Mutating an antibody Fv against ribosomal protein uS8

The target is small ribosomal subunit protein uS8 from a Chlamydiota bacterium, possibly just one domain of it: MTVSDPIADLIVRIKNGIAAEHKYVDCPLSKQKVAILAVLKELGFINDYVVNEELRLVRVYLRYAAKLFVVSHDARSPCLS

The starting binder is an antibody Fv with a heavy and a light chain: VH: DVQLQESGPGLVKPSQSLSLTCTVTGYSISSRGLLNWIRQFPGNKLEWMGYITYNDLTAYNPSLKSRISITRDTSKNQFFLQLNSVTTEDTATYYCAIFTRYPHYWGQGTLVTVSA VL: DIVLTQSPTIMSVSPGEKVTLTCSASSSLIFSTLYWYQQKPGSSPKVWIYSTSNLASGVPARFSGSGSGTSYSLTISSMEAEDAASYFCLQAALLSFTFGGGTKLELK

Predicted starting complex, target first:
């Protein structure tokens, strides 16, 4: 996968994390990703994101519809920039 | 008090480009709200065209693909629509809008007619 | 692509009757959010309900929204004359937005 559209890459990882019923996904930190995640949080598509400057990553807490998500999962899906 | 005002030519010939400006007062376009263009066709159907974000990220309706470009100028607090290669089917009322989760701010709309 | 279908395109309702407007998606919206807009002639659309069930500021309590998956509805518990308008659903998916075709609600 080439990184020719970082928005599309981030969205795919969020969608894949949701499909796998993960609680969160981790991504390498970048200013562009943080800006995108701020928009996604503002529109309500993710619950939150937390920047870890020491580890240079951002953790994205995934949002689910209540109907089918009854199992807590530990998310371990990395996101590349 | 947030206000959005669309401006640009009301008449465009087929095969030319449609260009519109949204002038925003009472809200900084450097804020997190998405800066959208939406159009409403005769017969009232609404179509989301695309948006630009505070850091110049864009998202476009696939139906408009490479014909559309949305840009902004933070120094004027304005954002812009360009739609290339227009046809009579692009005749619509064009709105600019700023979307957060809630609220959504809309302009009054401007009619653009594409006619030979 | 998601298609949002609103049927019927026109609905006529007597004052005091319960109204249910529907919005059907071509696929599940489990990672998106749904809005309802009201539009009266000569005016811009206004958010009426956001995030499936939250009433926008100033919307009368007789309105409610519900739904999940591919099926969503806007309900008016008792039709009033001021409720006559066009209603559109909007899906705000990941970095994209899609409008339904709209239902014009008329007073009989």

The site is a largely hydrophobic surface. One helical stretch of the target supplies Ile11, Ile14, Lys15 and Ile18, another supplies Ala35, Ile36, Ala38, Val39, Leu40, Glu42 and Leu43, and loops add Gly44, Phe45 and Arg63. At the start, the heavy chain lies along the stretch from Ala35 to Leu43, while the light chain covers Ile11, Lys15, Ile18 and Phe45 and also reaches Leu43.

Binder residues are always labelled heavy or light here, and all others belong to the target. Numbering runs sequentially along each chain, with no antibody scheme. Every structure and binding outcome is a computed prediction, with no experiment behind it.

Step 1. Alanine goes in place of heavy Leu57, which packs against Ile36, and aspartate in place of heavy Thr100, which rests on Glu42. Carrying both mutations, the binder is predicted to bind about as well as the starting design, which is kept. The pose shifts: heavy Ala57 meets Ala35 and Ile36, and heavy Asp100 only grazes Leu43. Heavy Arg101 loses its backbone hydrogen bond to Glu42 and light Phe31 leaves Lys15, but heavy Arg32 now bonds to the Glu42 backbone and touches Leu43, and heavy Tyr51 reaches Ile36. The gains and losses seem to cancel.

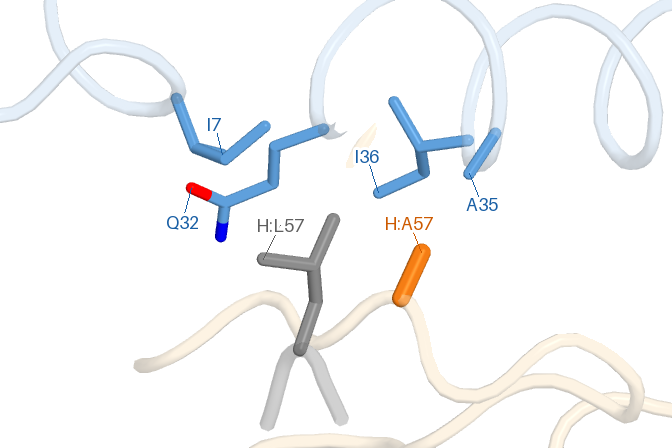
Alanine in place of heavy Leu57 near Ala35 and Ile36, with the old side chain gray, the new one orange and target residues blue. Each close-up shows one of several predicted models, with close polar atoms joined by dashes; the discussion ignores those that don't recur across predictions.

Step 2. Tyrosine goes in place of light Leu95, which only brushes Leu40. Relative to the starting design, this makes the modelled interaction neither stronger nor weaker, so it is set aside. The ring settles on Ile36 in a shifted pose. Heavy Arg32 gains a salt bridge to Glu42, light Ile30 reaches Lys15 and light Phe31 trades Ile18 for Ile11, while heavy Thr100 comes off Glu42. There appears to be room for a ring here, but no net benefit.

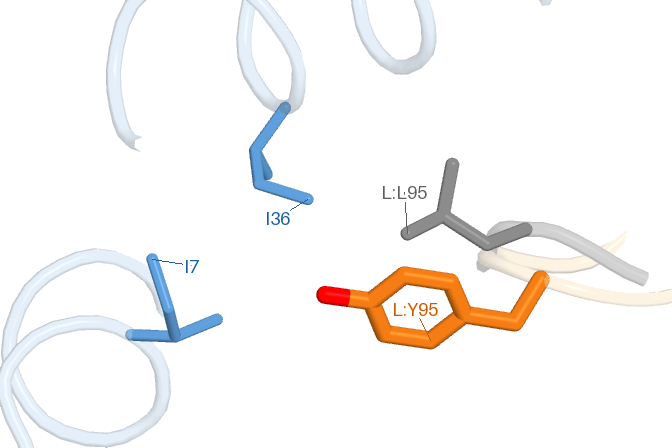
Tyrosine in place of light Leu95 near Ile7 and Ile36, with the old binder laid onto the new pose.

Step 3. Phenylalanine goes in place of heavy Leu57, whose contact is Ile36. The predicted consequence for complex formation is a gain, and this becomes the best design so far. The ring spans Ala35, Ile36 and Val39, and heavy Tyr51 takes over from heavy Thr53 against Val39. A broad, flat side chain probably covers this nonpolar helix face more completely than leucine does.

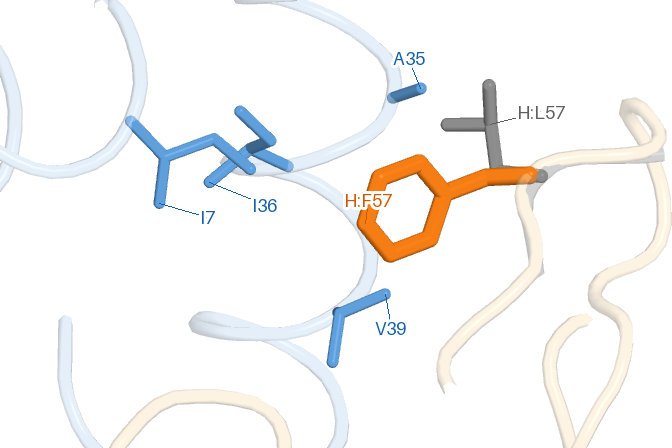
Phenylalanine in place of heavy Leu57 near Ala35, Ile36 and Val39, with the old binder laid onto the new pose.

Step 4. Histidine goes in place of heavy Arg101, which makes a backbone-to-backbone hydrogen bond with Glu42, packs against Leu43 and sits near the like charge of Arg63. Predicted binding deteriorates sharply, and the mutation is dropped. The binder can no longer be placed with confidence. Histidine could in principle make the same backbone bond, so arginine's long, flexible side chain may be what fits here, despite the nearby positive charge.

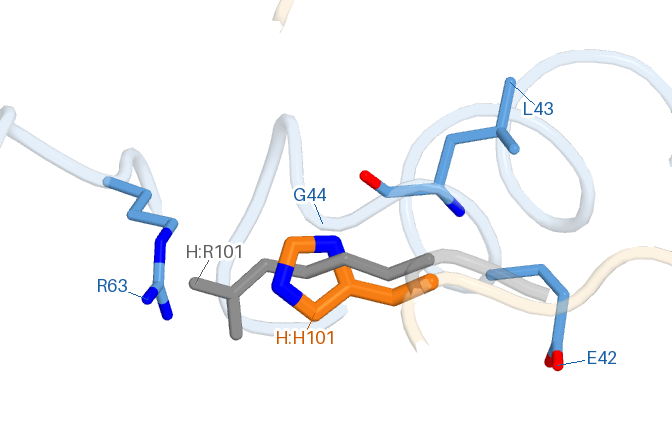
Histidine in place of heavy Arg101, with Glu42, Leu43, Gly44 and Arg63.

Step 5. Asparagine goes in place of light Phe31, and valine in place of light Leu94. In the best design so far, that phenylalanine lies among Ile11, Ile14, Lys15, Ile18 and Phe45, and the leucine touches Ile11. Binding after these mutations is predicted to be much weaker, so neither is kept. No reliable pose emerges. Both side chains shrink and one turns polar, which probably leaves the hydrophobic patch poorly covered, though the blame cannot be divided.

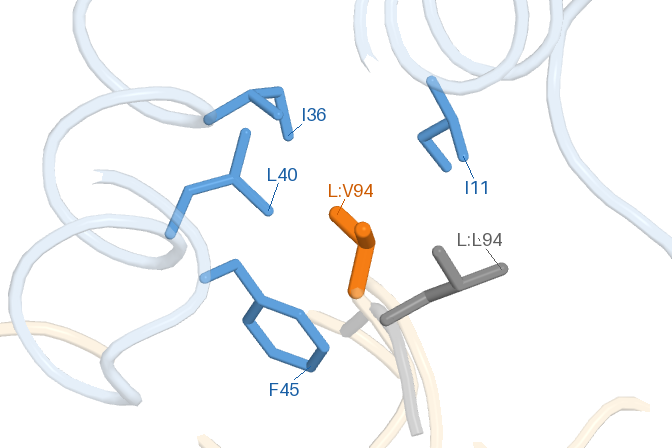
Valine in place of light Leu94, with Ile11, Ile36, Leu40 and Phe45.

Step 6. At the same positions, valine goes in place of light Phe31, the ring between Ile11, Ile18 and Phe45, and phenylalanine in place of light Leu94, beside Ile11. Carrying this pair, the binder is impaired in predicted binding, and the best design so far stands. The pose is again uncertain. Both new residues are hydrophobic, so shape and placement seem to matter too: a ring at light 94 apparently cannot stand in for one at light 31.

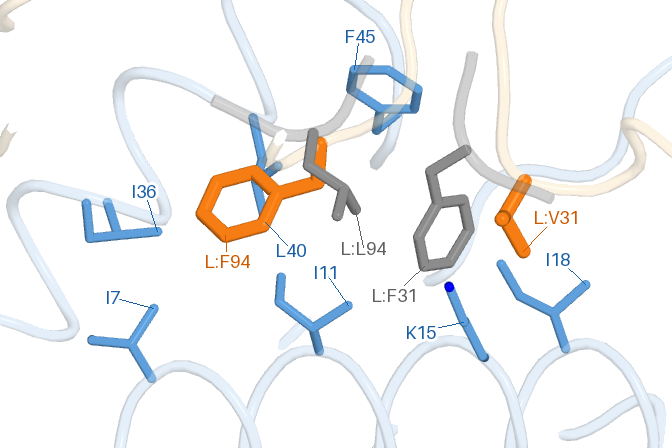
Valine in place of light Phe31 and phenylalanine in place of light Leu94, with Ile11, Lys15, Ile18 and Phe45 among the residues drawn.

Step 7. Tyrosine goes in place of heavy Arg32, in faint contact with Glu42, and isoleucine in place of heavy Arg101, which bonds to the Glu42 backbone and lies on Leu43. Relative to the best design so far, the pair makes the modelled interaction far weaker and is discarded. There is no trustworthy pose to inspect. Removing positive charge around the acidic Glu42 is a plausible cause. The result also agrees with step 4, although the tyrosine may contribute.

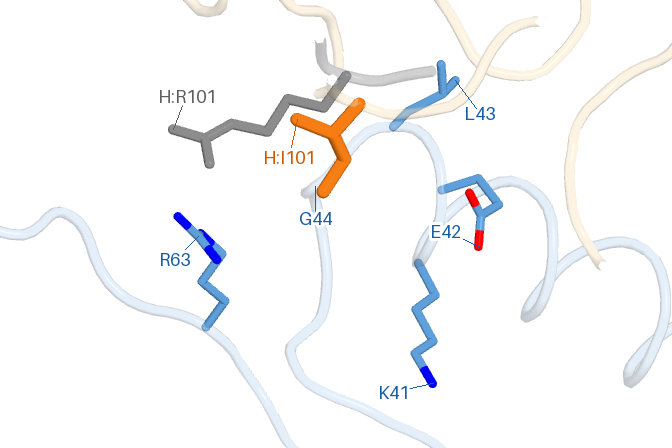
Isoleucine in place of heavy Arg101, with Lys41, Glu42, Leu43 and Arg63.

Step 8. Arginine goes in place of light Leu95, which by now packs against Ile36 and Val39. For complex formation, the prediction is a loss, and leucine stays. The arginine reaches away to form a salt bridge with Asp5 and touch Ile7. Light Leu94 picks up Val39 and Leu40, but heavy Phe57 loses Val39. An exposed salt bridge probably does not repay the lost packing on Ile36, a contact that tyrosine made in step 2.

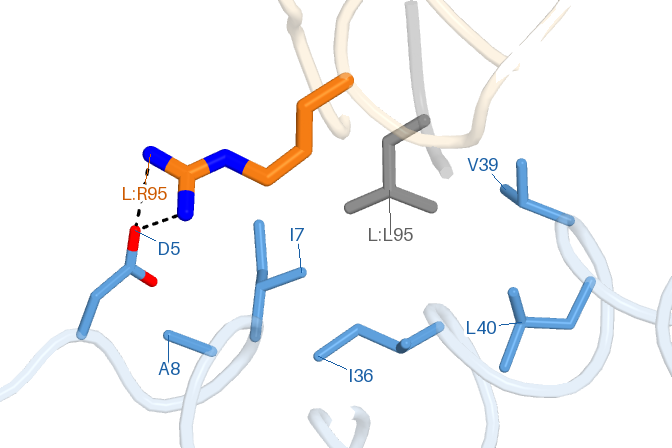
Arginine in place of light Leu95, with Asp5, Ile7, Ile36 and Val39.

Step 9. Phenylalanine goes in place of heavy Tyr54, which skims Ala38 and Tyr49, and leucine in place of light Ser96, which has no steady target contact. Predicted binding improves, and both mutations are carried forward. Heavy Phe54 now packs properly against Ala38, while light Leu96 still makes no lasting contact. Losing the hydroxyl may let the ring sit closer, but an indirect effect of the leucine is also possible.

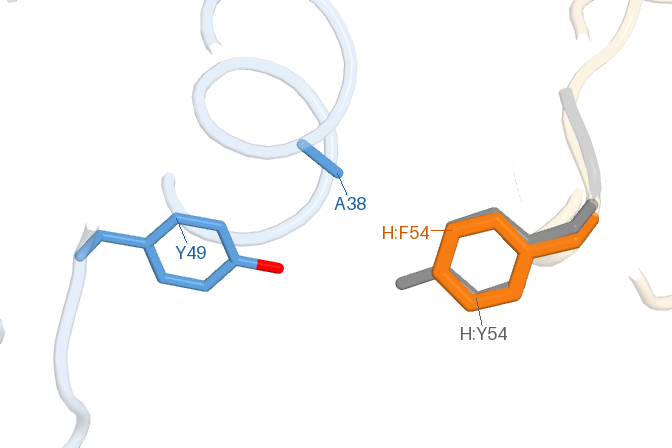
Phenylalanine in place of heavy Tyr54, with Ala38 and Tyr49.

Step 10. Methionine goes in place of heavy Phe57, which covers Ala35, Ile36 and Val39, and arginine in place of light Ala92, at the edge of Phe45. Binding after this pair is expected to be much weaker, and neither stays. The model finds no convincing pose. Leucine and even alanine were compatible with a pose at heavy 57, so I suspect the bulky, charged arginine beside Phe45, though it is never tested alone.

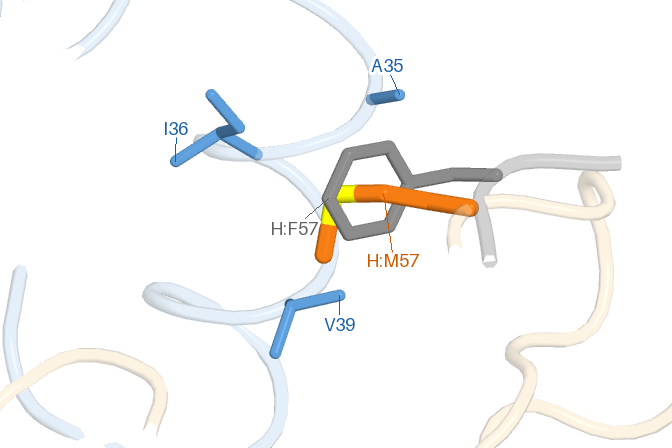
Methionine in place of heavy Phe57, with Ala35, Ile36 and Val39.

Step 11. Phenylalanine goes in place of heavy Leu34, which sits against Val39 and Leu43, and leucine in place of light Ile30, which touches Lys15. With these mutations, the binder is badly impaired in predicted binding, so both are dropped. Its position on the target becomes uncertain. Heavy 34 lies in the middle of the interface, where a larger ring could cause crowding, but the light-chain mutation cannot be cleared.

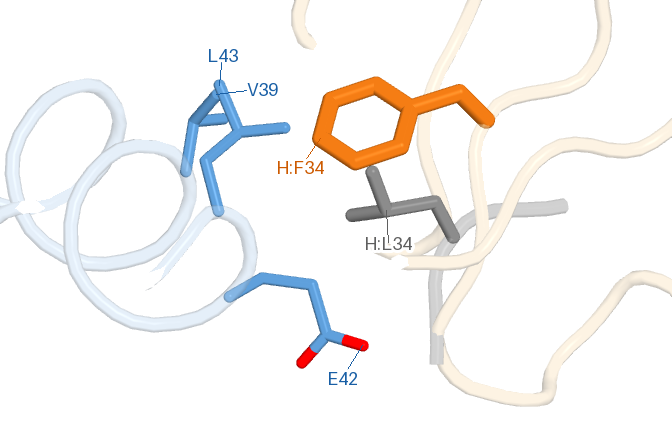
Phenylalanine in place of heavy Leu34, with Val39, Glu42 and Leu43.

Step 12. Methionine goes in place of light Ile30, the neighbor of Lys15. Relative to the best design so far, the modelled interaction is about the same, and isoleucine is retained. Methionine keeps the Lys15 contact, and elsewhere heavy Lys65 meets Thr2. Either nonpolar side chain can apparently lie along the lysine, which adds some suspicion to heavy Phe34 in step 11.

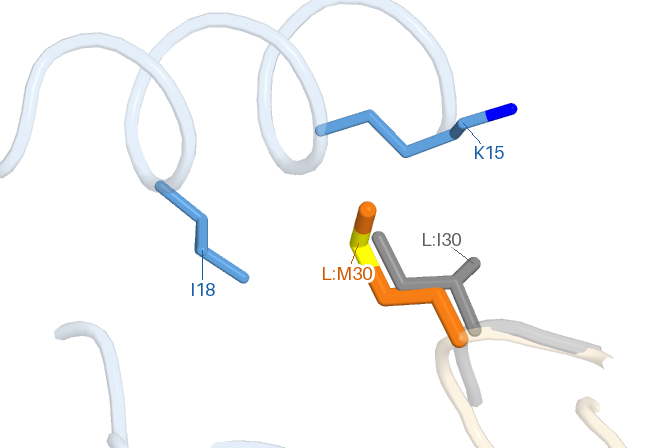
Methionine in place of light Ile30, with Lys15 and Ile18.

Step 13. Serine goes in place of both heavy Asn55, which packs against Ala35, and heavy Thr100, which rests on Glu42. The computed effect on complex formation is a gain, and the pair joins the best design so far. Heavy Ser55 only grazes Ala35, and heavy Ser100 stays on Glu42. That glutamate gains a salt bridge from heavy Arg32 and a hydrogen bond from the heavy Gly33 backbone. Smaller side chains may let the loops close around it, though neither serine can be credited alone.

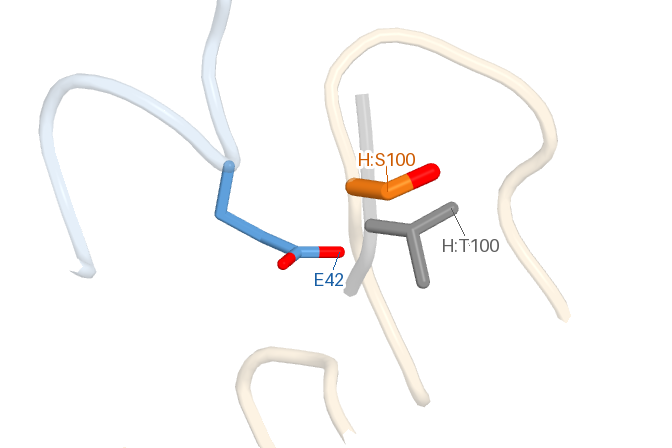
Serine in place of heavy Thr100, beside Glu42.

Step 14. Glutamine goes in place of heavy Phe99, which just reaches Glu42, and serine in place of heavy Pro103, which has no consistent target contact. Predicted binding deteriorates, and both are rejected. Heavy Gln99 brushes Leu43, and heavy Ser103 stays clear of the target. Heavy Arg101 gains a backbone hydrogen bond to Glu42 but comes off Leu43, which light Ala92 now touches. The original ring and proline may help hold CDR-H3 in shape.

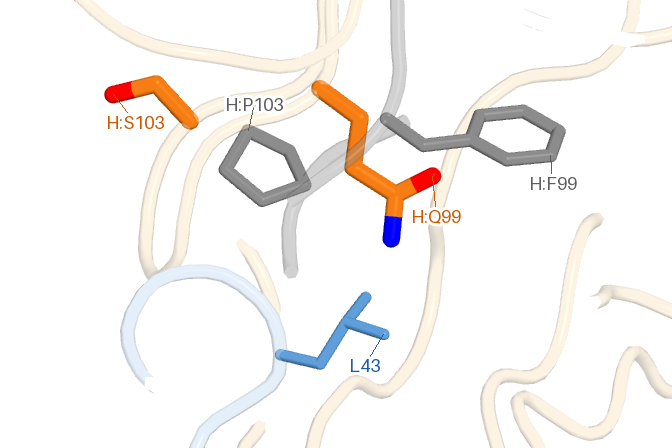
Glutamine in place of heavy Phe99 and serine in place of heavy Pro103, with Leu43.

Step 15. Glycine goes in place of light Leu29, which makes no stable contact with the target. Binding after this mutation is predicted to be stronger, and it is kept. The glycine makes no steady contact either, and light Phe31 loses Ile18, so the contacts do not explain the gain. Extra backbone freedom in CDR-L1 is one guess.

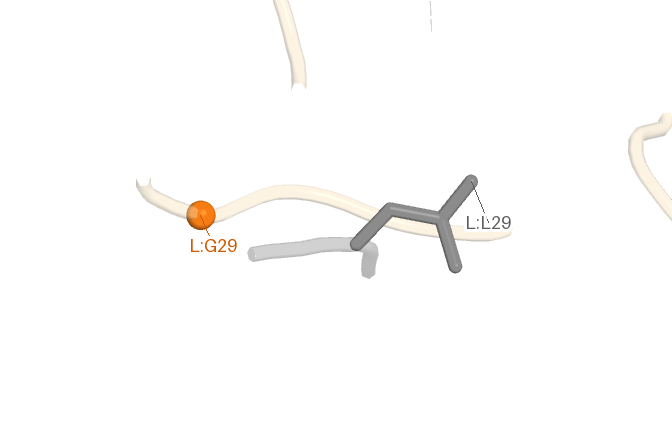
Glycine in place of light Leu29, with the old binder laid onto the new pose and no target residue close enough to draw.

The best design overall is the one from step 15: VH: DVQLQESGPGLVKPSQSLSLTCTVTGYSISSRGLLNWIRQFPGNKLEWMGYITFSDFTAYNPSLKSRISITRDTSKNQFFLQLNSVTTEDTATYYCAIFSRYPHYWGQGTLVTVSA VL: DIVLTQSPTIMSVSPGEKVTLTCSASSSGIFSTLYWYQQKPGSSPKVWIYSTSNLASGVPARFSGSGSGTSYSLTISSMEAEDAASYFCLQAALLLFTFGGGTKLELK

It carries heavy Phe54, Ser55, Phe57 and Ser100, plus light Gly29 and Leu96. It is predicted to bind far better than the starting design, although confidence in the modelled interface is only moderate.

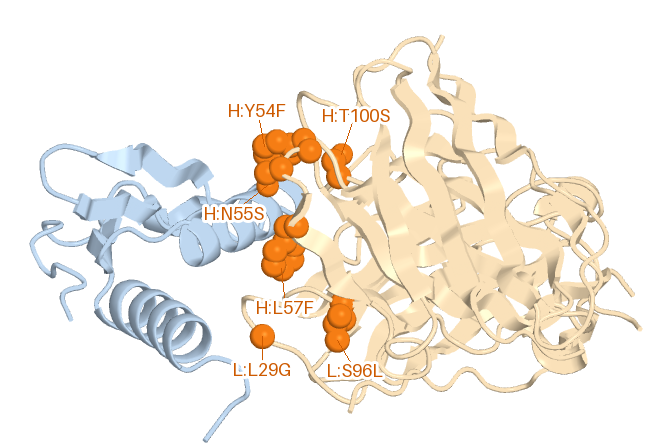
The whole final complex, with the target pale blue, the binder pale orange and side chains that differ from the start as orange spheres.

So what does this target want? The predictions favor close nonpolar coverage of both helical stretches. On one, phenylalanine at heavy 57 spans Ala35, Ile36 and Val39, and phenylalanine at heavy 54 meets Ala38. Heavy Leu34, heavy Tyr51, light Leu95 and light Phe97 complete the packing around Ile36, Val39 and Leu43. On the other, the favored arrangement is a ring at light 31 against Ile11, Ile14, Lys15 and Phe45, with leucine at light 94 on Ile11 and isoleucine or methionine at light 30 along Lys15.

Glu42 is the polar anchor. The models favor arginine at heavy 32 for its salt bridge, backbone hydrogen bonds from heavy Gly33 and heavy Arg101, and the serine pair at heavy 55 and 100. Away from direct contact, they prefer glycine to leucine at light 29.

They disfavor replacing heavy Arg101 or putting arginine at light 95. On the weaker evidence of paired mutations, they also argue against shrinking light Phe31, enlarging heavy Leu34, placing arginine at light 92, or giving up heavy Phe99 and heavy Pro103 together.